Designing an antibody against a Bacillaceae S4 domain-containing protein

The target, an S4 domain-containing protein from Bacillaceae, possibly one domain of it: VQVVEIRDDTVSSLRLDAICSSMSRQSRQKAQVLVKNGLVKVNWKVIEDPSYALAEGDMVSIRGFGRFRMKNIDGKTKKGKWRLTFEKQK

The starting antibody Fv, with its heavy (H:) and light (L:) chains each numbered sequentially: VH: QVQLVESGGGLVQPGGSLRLSCAASGFTFSDHSMSWVRQAPGKGLEWVSAISTTGYYIYYADSVKGRFTISRDNSKNTLYLQMNSLRAEDTAVYYCARRVYGRGVGFRLDVWGQGTLVTVSS VL: QSALTQPASVSGSPGQSITISCTGTSSDIGDSSYLSWYQQHPGKAPKLMIYGVSNRPSGVSNRFSGSKSGNTASLTISGLQAGDEADYYCSSFDAGSNRFVFGTGTKVEIK

In silico complex, binder last:
């Protein structure tokens, strides 16, 4: 598997909609719509629950935006956001 | 089999420097945050430093900030700890450990090396 | 950095059950599920015995169990055996400061 990009980012929560917002570089509201409309898979299963909690190693496919893998959940910032690392795959 | 092997410990004078290495095998090193934990002779465990998978996030215990530098080379599956301005209180066995996060159970150090002894003495 | 409080030692006879306590703050223990226990034999590296308060890694005997109540985490060793003689450390991960906090350590002795 070829990795196109590795990105470190902060997100407000480990919810699928928040992380998809980072991965797709779309608004949180747009990402929530993508999830609810069945356009997001986690570990090859469609997940329509925007509050689904992601974990290290999860594969996330977002139709129209690509496939991503959660590499690391590192901890929180002083303001309580989650520090994470993910990679975009071909 | 998952394995971590530390090296680079030894005897050094106060104010001196030492670089520790931790060679990883049996897992995808670049997918894991790594930590250094030390243990002074006859004492308990003390967390020292941690580094994220890419090296973007780095953390230090207050006792070593400004003196120690953690780094990693993912192409060589190796974690490093550069220790400068060493003091007698830095005398300890230094362990590298793999950090994992699990859904619903959080963070833990699931794999440890056997440690390398650093002695700071005149 | 503050440490979690453990008794210095706990002893028991072969076959008995013993419990090791680990006391901290609400942020370290009471409200946290990031609790772990490590076993360390003399001259050896620590070994993860319990994580997430009560989960056992593969290969760890079910004689080891973990729990918490309030701001106290507990490790219970049932059916005490000679091989259980070791130091035991509790640990919490503080996500706010991104560091592990270890307990003061407990020596388990078989008498």
């Amino acid at each position: 598997v070829q990795v196109v990009e590795i990105r470190d980012d902060t997100v407000s929560s480990l919810r699928l909609d928040a992380i998809c917002s980072s991965m797709s570089r779309q608004s949180r509201q747009k990402a929530q719509v993508l999830v609810k409309n069945g356009l997001v898979k986690v570990n090859w299963k469609v997940i329509e629950d925007p509050s689904y909690a992601l974990a290290e190693g999860d594969m996330v496919s977002i139709r129209g935006f690509g496939r991503f893998r959660m590499k690391n959940i590192d901890g929180k910032t002083k303001k309580g956001k989650w520090r994470l690392t993910f990679e975009k795959q071909k | 089999q998952v394995q971590l092997v530390e090296s680079g410990g030894g005897l050094v004078q106060p104010g001196g420097s030492l670089r520790l290495s931790c060679a990883a095998s049996g897992f995808t090193f670049s997918d894991h945050s790594m930590s250094w934990v030390r243990q002074a002779p006859g004492k308990g465990l003390e967390w020292v430093s941690a580094i994220s998978t890419t090296g973007y996030y780095i953390y230090y215990a207050d006792s070593v900030k400004g003196r120690f530098t953690i780094s990693r080379d993912n192409s060589k599956n190796t974690l490093y700890l550069q220790m400068n301005s060493l003091r007698a209180e830095d005398t300890a066995v230094y362990y590298c450990a793999r950090r994992v996060y699990g859904r619903g159970v959080g963070f833990r150090l699931d794999v440890w090396g056997q440690g390398t002894l650093v002695t700071v003495s005149s | 950095q503050s440490a979690l409080t453990q008794p210095a030692s706990v002893s028991g006879s072969p076959g008995q059950s013993i419990t090791i306590s680990c006391t901290g703050t609400s942020s370290d223990i009471g409200d946290s599920s990031y609790l772990s226990w490590y076993q360390q034999h003399p001259g050896k590296a620590p070994k993860l015995m319990i994580y997430g308060v009560s989960n056992r890694p593969s290969g760890v005997s079910n004689r080891f169990s973990g729990s918490k109540s309030g701001n106290t985490a507990s490790l219970t060793i049932s059916g005490l055996q000679a091989g259980d003689e070791a130091d035991y450390y509790c640990s919490s991960f503080d996500a706010g400061s991104n560091r592990f906090v270890f307990g003061t350590g407990t020596k388990v002795e078989i008498k």

All structures and effects reported here are computed rather than measured, resting on a prediction of how well the two proteins fit together.

Trial 1. What does H:S52F do to the starting design, where H:Ser52 only grazes target Asn72 and Asp74? Prediction: The variant is expected to be a weaker binder. It cannot be placed reliably on the target, so its contacts are unknown. A rigid ring may be too bulky for the space the serine occupies.

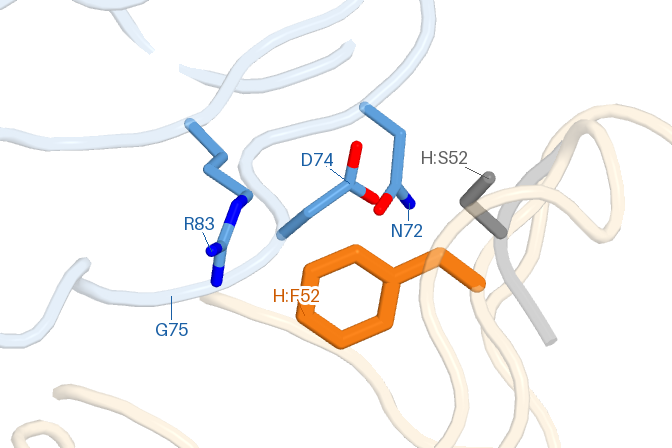
H:S52F near target Asn72, Asp74 and Arg83, with the old side chain in gray, the new one in orange and target residues in blue. In every panel, a dashed line is a polar contact in that particular model; only those that persist from model to model count as bonds in the text.

Trial 2. H:Tyr57 rests against target Asp74 and Arg83. How does the design fare with H:Y57D? Prediction: It comes out far behind, with no dependable binding pose. Aspartate might in principle pair with Arg83, but the swap removes a broad packing surface and probably brings a negative charge close to target Asp74 and Asp8.

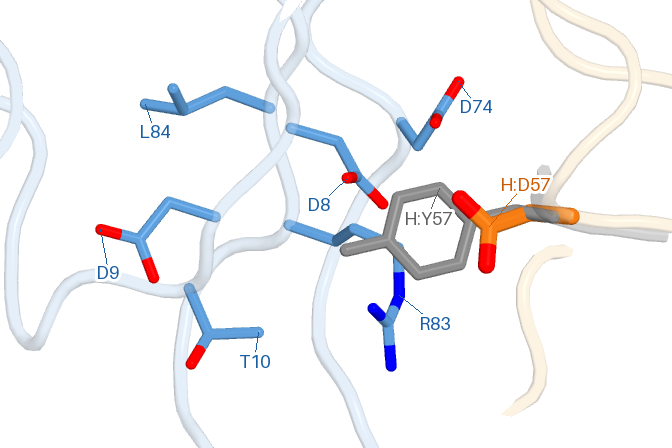
H:Y57D near target Asp8, Asp74 and Arg83.

Trial 3. L:Tyr34 lies at the edge of contact with target Trp82. What follows from L:Y34F, which removes its hydroxyl? Prediction: The effect is negative, and the modelled complex becomes uncertain. Such a faint original contact does not explain the loss, and the starting design remains the running best.

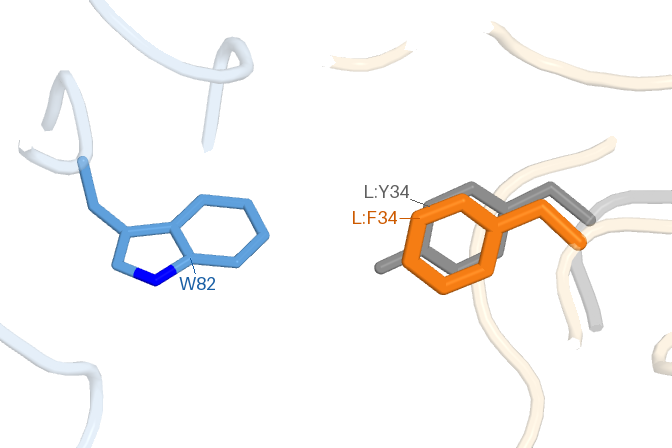
L:Y34F beside target Trp82.

Trial 4. H:Tyr56 packs against target Asp8. What happens when H:Y56K replaces the ring with a flexible, positive side chain? Prediction: The design comes out ahead and becomes the running best. H:Lys56 still lies against Asp8, and its charge plausibly suits that acidic neighbor, although no salt bridge forms in this model. Elsewhere, L:Ala95 gains contact with target Trp82, while H:Arg99 loses its salt bridge to target Asp74.

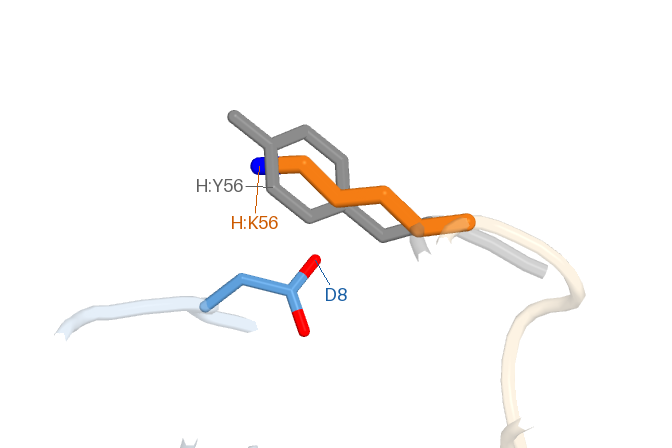
H:Y56K beside target Asp8.

Trial 5. H:Ser52 skims target Asn72 and Asp74, and its neighbor H:Thr53 leans on Asn72. What do H:S52M and H:T53S do together? Prediction: The effect is positive, and both swaps join the running best. H:Met52 packs against Asp74, while H:Ser53 keeps touching Asn72 and adds hydrogen bonds to it. H:Lys56 now forms a salt bridge with target Asp8, and H:Tyr57 hydrogen-bonds to it too, though a few packing contacts lapse. Flexible methionine may fit where phenylalanine seemingly could not, but neither swap can be credited alone.

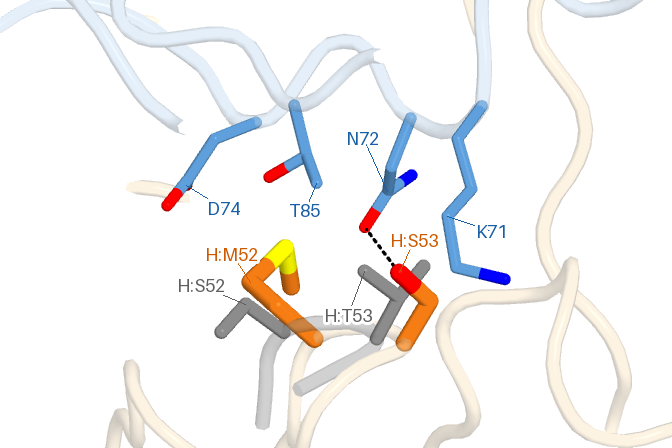
H:S52M and H:T53S near target Lys71, Asn72 and Asp74.

Trial 6. H:Val100 just brushes target Glu56, and L:Asn98 now only lightly touches target Asp74, Gly75 and Lys76. Where do H:V100N and L:N98R leave the design? Prediction: It falls far behind the running best. H:Asn100 makes no lasting contact. L:Arg98 gains a salt bridge with Asp74 but sits near the like charge of target Arg83, and H:Tyr59 stops packing on Asp74. Repulsion and crowding may outweigh the new bridge, or losing the valine may unsettle the heavy CDR3 loop.

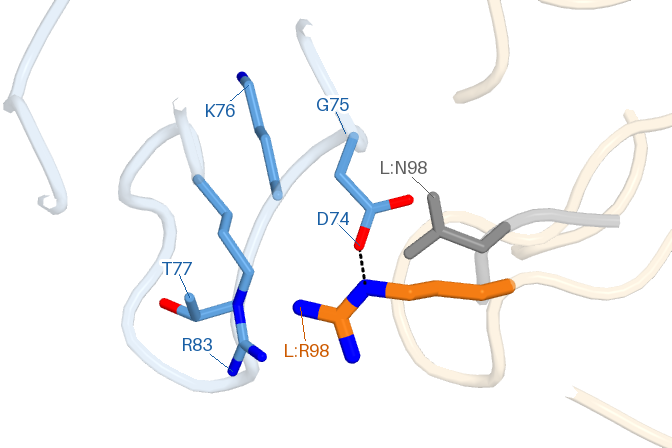
L:N98R near target Asp74, Lys76 and Arg83.

Trial 7. H:Phe107 sits against target Ile73 and Trp82. What is the effect of H:F107I, a smaller hydrophobic residue? Prediction: A weaker binder is expected. Isoleucine scarcely reaches target Ile73 and Asp74 and no longer meets Trp82. H:Tyr101 gains a backbone hydrogen bond with target Glu56 but leaves target Ala55. The likely cost is that nothing new covers Trp82.

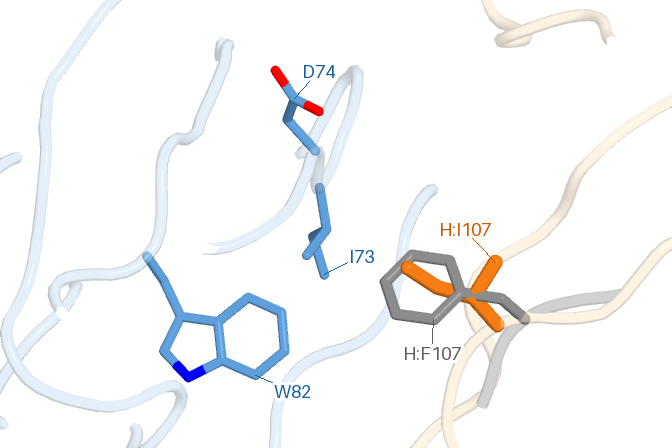
H:F107I near target Ile73, Asp74 and Trp82.

Trial 8. H:Thr54 has marginal contact with target Ile6, Lys71 and Thr85, as L:Gly96 does with target Lys76. How do the larger side chains of H:T54F and L:G96L fare? Prediction: The pair comes out behind. Both new residues pack against those same neighbors, but H:Ser30 loses its backbone hydrogen bond to Lys71. The added bulk may shift the heavy chain, or the light-chain loop may need glycine's flexibility. Extra contact alone does not make a better design.

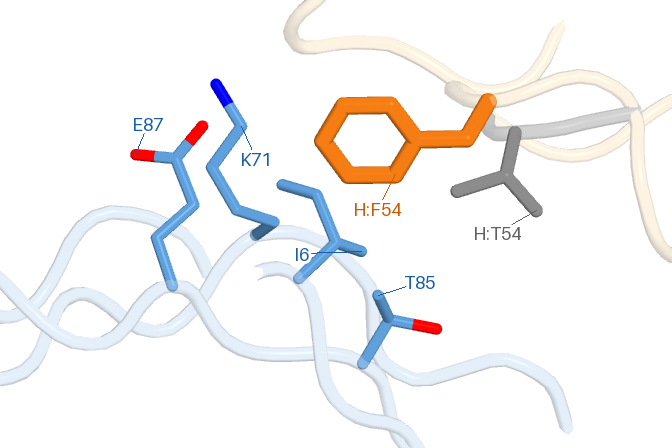
H:T54F near target Ile6, Lys71 and Thr85.

Trial 9. The running best still has H:Phe107 against target Ile73 and Trp82. What does H:F107P do there? Prediction: The variant is expected to be a stronger binder and becomes the running best. Proline has no steady contact with the target, but H:Tyr101 now packs on Trp82, which it does not do with isoleucine at 107. As in that trial, H:Tyr101 also trades contact with target Ala55 for a backbone bond to target Glu56. H:Met52 gains contact with target Asn72. Proline may shape the loop so that another ring takes over at Trp82.

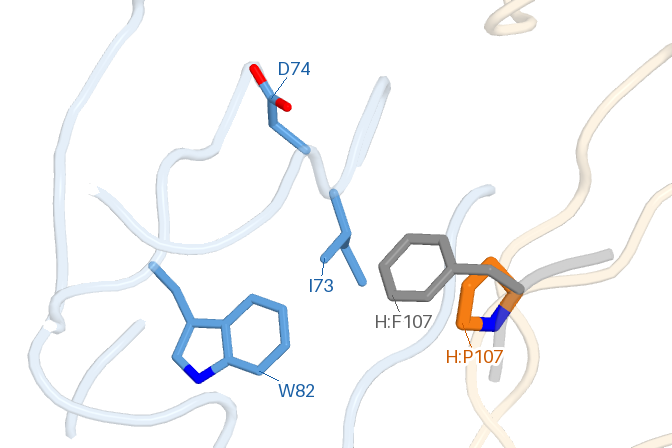
H:F107P near target Ile73, Asp74 and Trp82.

Trial 10. H:Tyr101 now packs among target Leu14, Glu56, Ile73 and Trp82, and its backbone hydrogen-bonds to Glu56. How does H:Y101I compare? Prediction: The effect is strongly negative. Isoleucine keeps Glu56 and Ile73 but loses Leu14, Trp82 and one of the backbone bonds. H:Ser53 also loses a hydrogen bond to target Asn72. A short, branched side chain appears unable to span this largely hydrophobic patch.

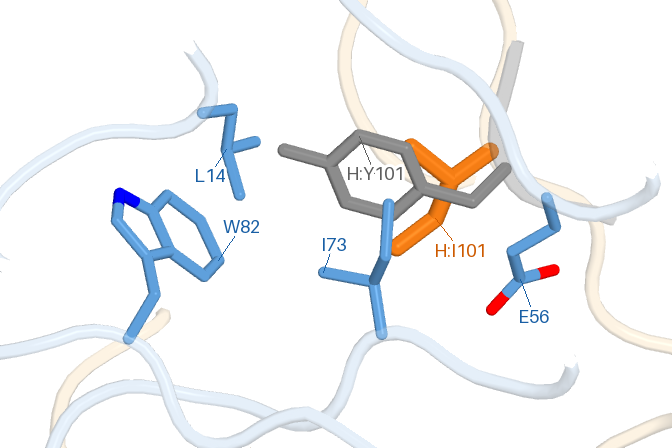
H:Y101I among target Leu14, Glu56, Ile73 and Trp82.

Trial 11. H:Arg99 forms a salt bridge with target Glu56 and hydrogen-bonds to the backbone of target Ile73 and Asp74, while L:Tyr34 grazes target Trp82. What comes of H:R99P with L:Y34W? Prediction: A much weaker binder is expected, and no trustworthy pose emerges. Proline can supply neither arginine's charge nor its hydrogen bonds, which is a likely cause. Tryptophan may also contribute, since the other swap at L:Tyr34 comes out behind on its own.

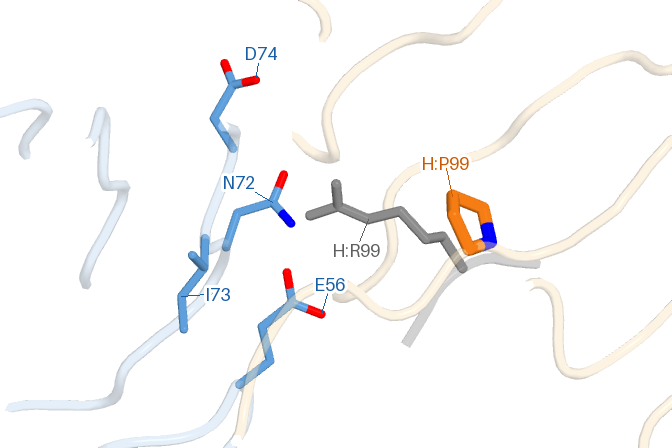
H:R99P, with the variant laid onto the earlier design's pose, near target Glu56, Ile73 and Asp74.

Trial 12. H:Tyr57 hydrogen-bonds to target Asp8 and packs on target Arg83. L:Ala95 touches target Lys76 and Trp82 and shares a backbone hydrogen bond with Lys76. What happens with H:Y57V and L:A95G? Prediction: The design lands far behind. Valine hardly reaches target Asp74 and Arg83, and glycine keeps only the backbone bond. H:Tyr59 also loses its hydrogen bonds to Asp74 and Arg83. Together with H:Y57D, this suggests that the ring at 57 supports the surrounding contacts, though the glycine may share the blame.

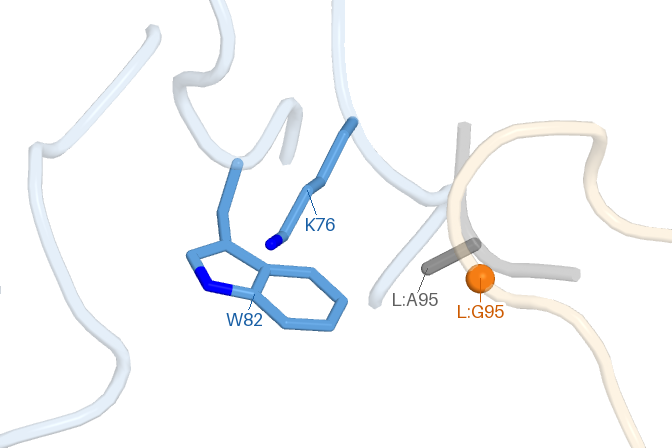
L:A95G beside target Lys76 and Trp82.

Trial 13. H:His32 has no stable target contact, while H:Tyr101 lies among target Leu14, Glu56, Ile73 and Trp82. What do H:H32Y and H:Y101F bring? Prediction: The pair comes out ahead, and both swaps enter the running best. H:Phe101 keeps all of the tyrosine's contacts, so the hydroxyl appears dispensable. H:Tyr32 makes no steady contact either, and H:Ser53 loses some packing on target Asn72. A less polar ring may suit the patch, or H:Tyr32 may brace the loops, but the contacts do not explain the gain.

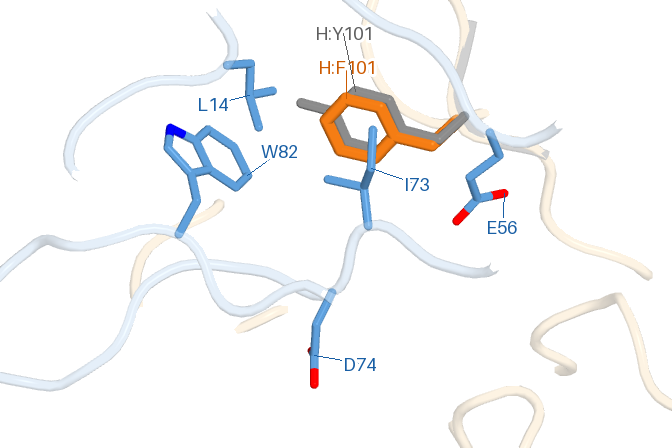
H:Y101F among target Leu14, Glu56, Ile73 and Trp82.

Trial 14. H:Arg99 links target Glu56 with the backbone of target Ile73 and Asp74. What is the result of H:R99K, which keeps the charge? Prediction: The effect is negative. Lysine retains the backbone hydrogen bonds but loses the Glu56 salt bridge. L:Asn98 shifts from Asp74 to target Gly75, and H:Tyr57 loses its hydrogen bond to target Asp8. Arginine's longer, forked side chain probably reaches both partners at once where lysine cannot.

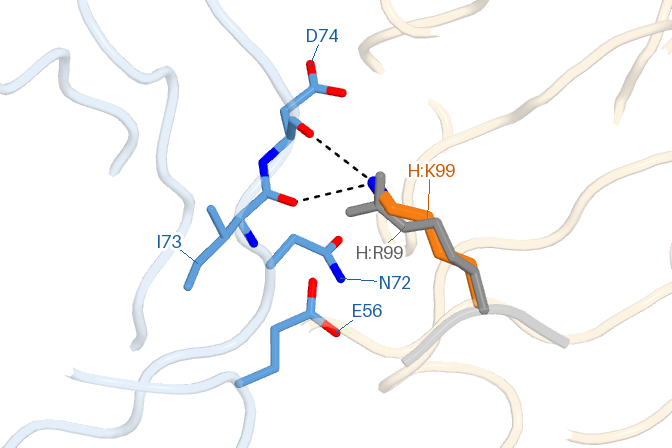
H:R99K near target Glu56, Ile73 and Asp74.

Trial 15. L:Ala95 packs against target Lys76 and Trp82 and bonds to the Lys76 backbone. How does the design respond to the hydroxyl added by L:A95S? Prediction: It comes out about level, and the running best keeps alanine. Serine preserves the backbone bond and the Trp82 contact, although packing on Lys76 lapses, as does a bond from L:Asn98 to target Asp74. Either small side chain seems adequate here.

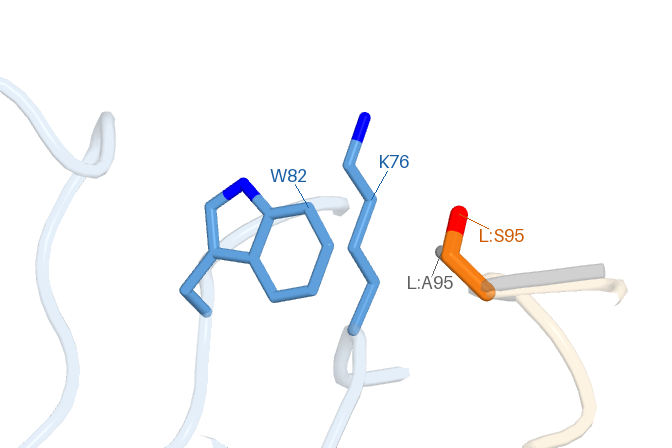
L:A95S beside target Lys76 and Trp82.

Trial 16. H:Ser53 hydrogen-bonds through its backbone to target Asn72. What does a negative charge do here, in H:S53D? Prediction: The variant is expected to be a weaker binder. Aspartate gains a salt bridge with target Lys71 and a hydrogen bond to target Thr85, and it packs on Asn72 but loses the backbone bond. H:Met52 leaves Asn72, and H:Tyr57 leaves target Asp8. The new pairing seems to pull the loop away from a more favorable arrangement.

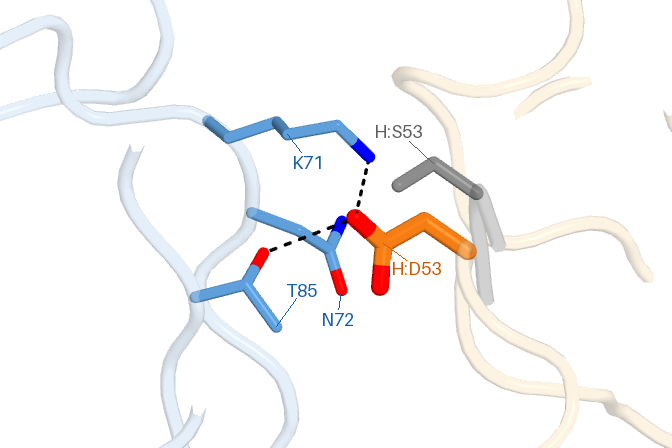
H:S53D near target Lys71, Asn72 and Thr85.

The overall best is the design from trial 13, which carries H:H32Y, H:S52M, H:T53S, H:Y56K, H:Y101F and H:F107P with an unchanged light chain. It has a confidently modelled interface and is expected to be a much stronger binder than the starting design.

Its sequence: VH: QVQLVESGGGLVQPGGSLRLSCAASGFTFSDYSMSWVRQAPGKGLEWVSAIMSTGKYIYYADSVKGRFTISRDNSKNTLYLQMNSLRAEDTAVYYCARRVFGRGVGPRLDVWGQGTLVTVSS VL: QSALTQPASVSGSPGQSITISCTGTSSDIGDSSYLSWYQQHPGKAPKLMIYGVSNRPSGVSNRFSGSKSGNTASLTISGLQAGDEADYYCSSFDAGSNRFVFGTGTKVEIK

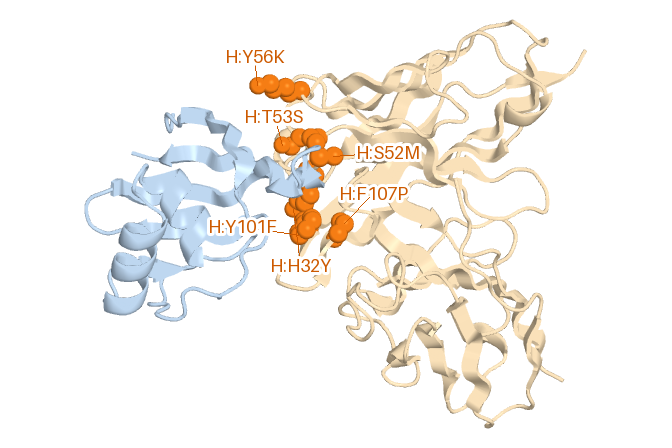
The whole final complex, with the target in pale blue, the binder in pale orange and side chains that differ from the start as orange spheres.

What does this target want from a binder? The predictions favor an aromatic ring at H:101 across target Leu14, Ile73 and Trp82, with its backbone bonded to target Glu56. They favor arginine at H:99, joining Glu56 to the backbone of the target's Ile73–Asp74 strand, and proline at H:107, apparently for loop shape. Around target Asp8, Asn72, Asp74 and Arg83, they favor lysine at H:56, tyrosine at H:57, and methionine at H:52 together with serine at H:53. On the light chain, they favor keeping L:Tyr34 and a small residue at L:95 against target Trp82.

Other contacts persist without having been tested by a swap: H:Asp31 with target Arg69 and Lys71, H:Tyr59 with target Asp74, and H:Arg103 with target Asp58.

The predictions disfavor phenylalanine at H:52, aspartate at H:53 or H:57, isoleucine at H:101 or H:107, and lysine at H:99. Less certainly, because these swaps come in pairs, they disfavor arginine at L:98 and added bulk at H:54 or L:96. Overall, they favor added charge or bulk only where the neighboring hydrogen bonds and packing largely survive.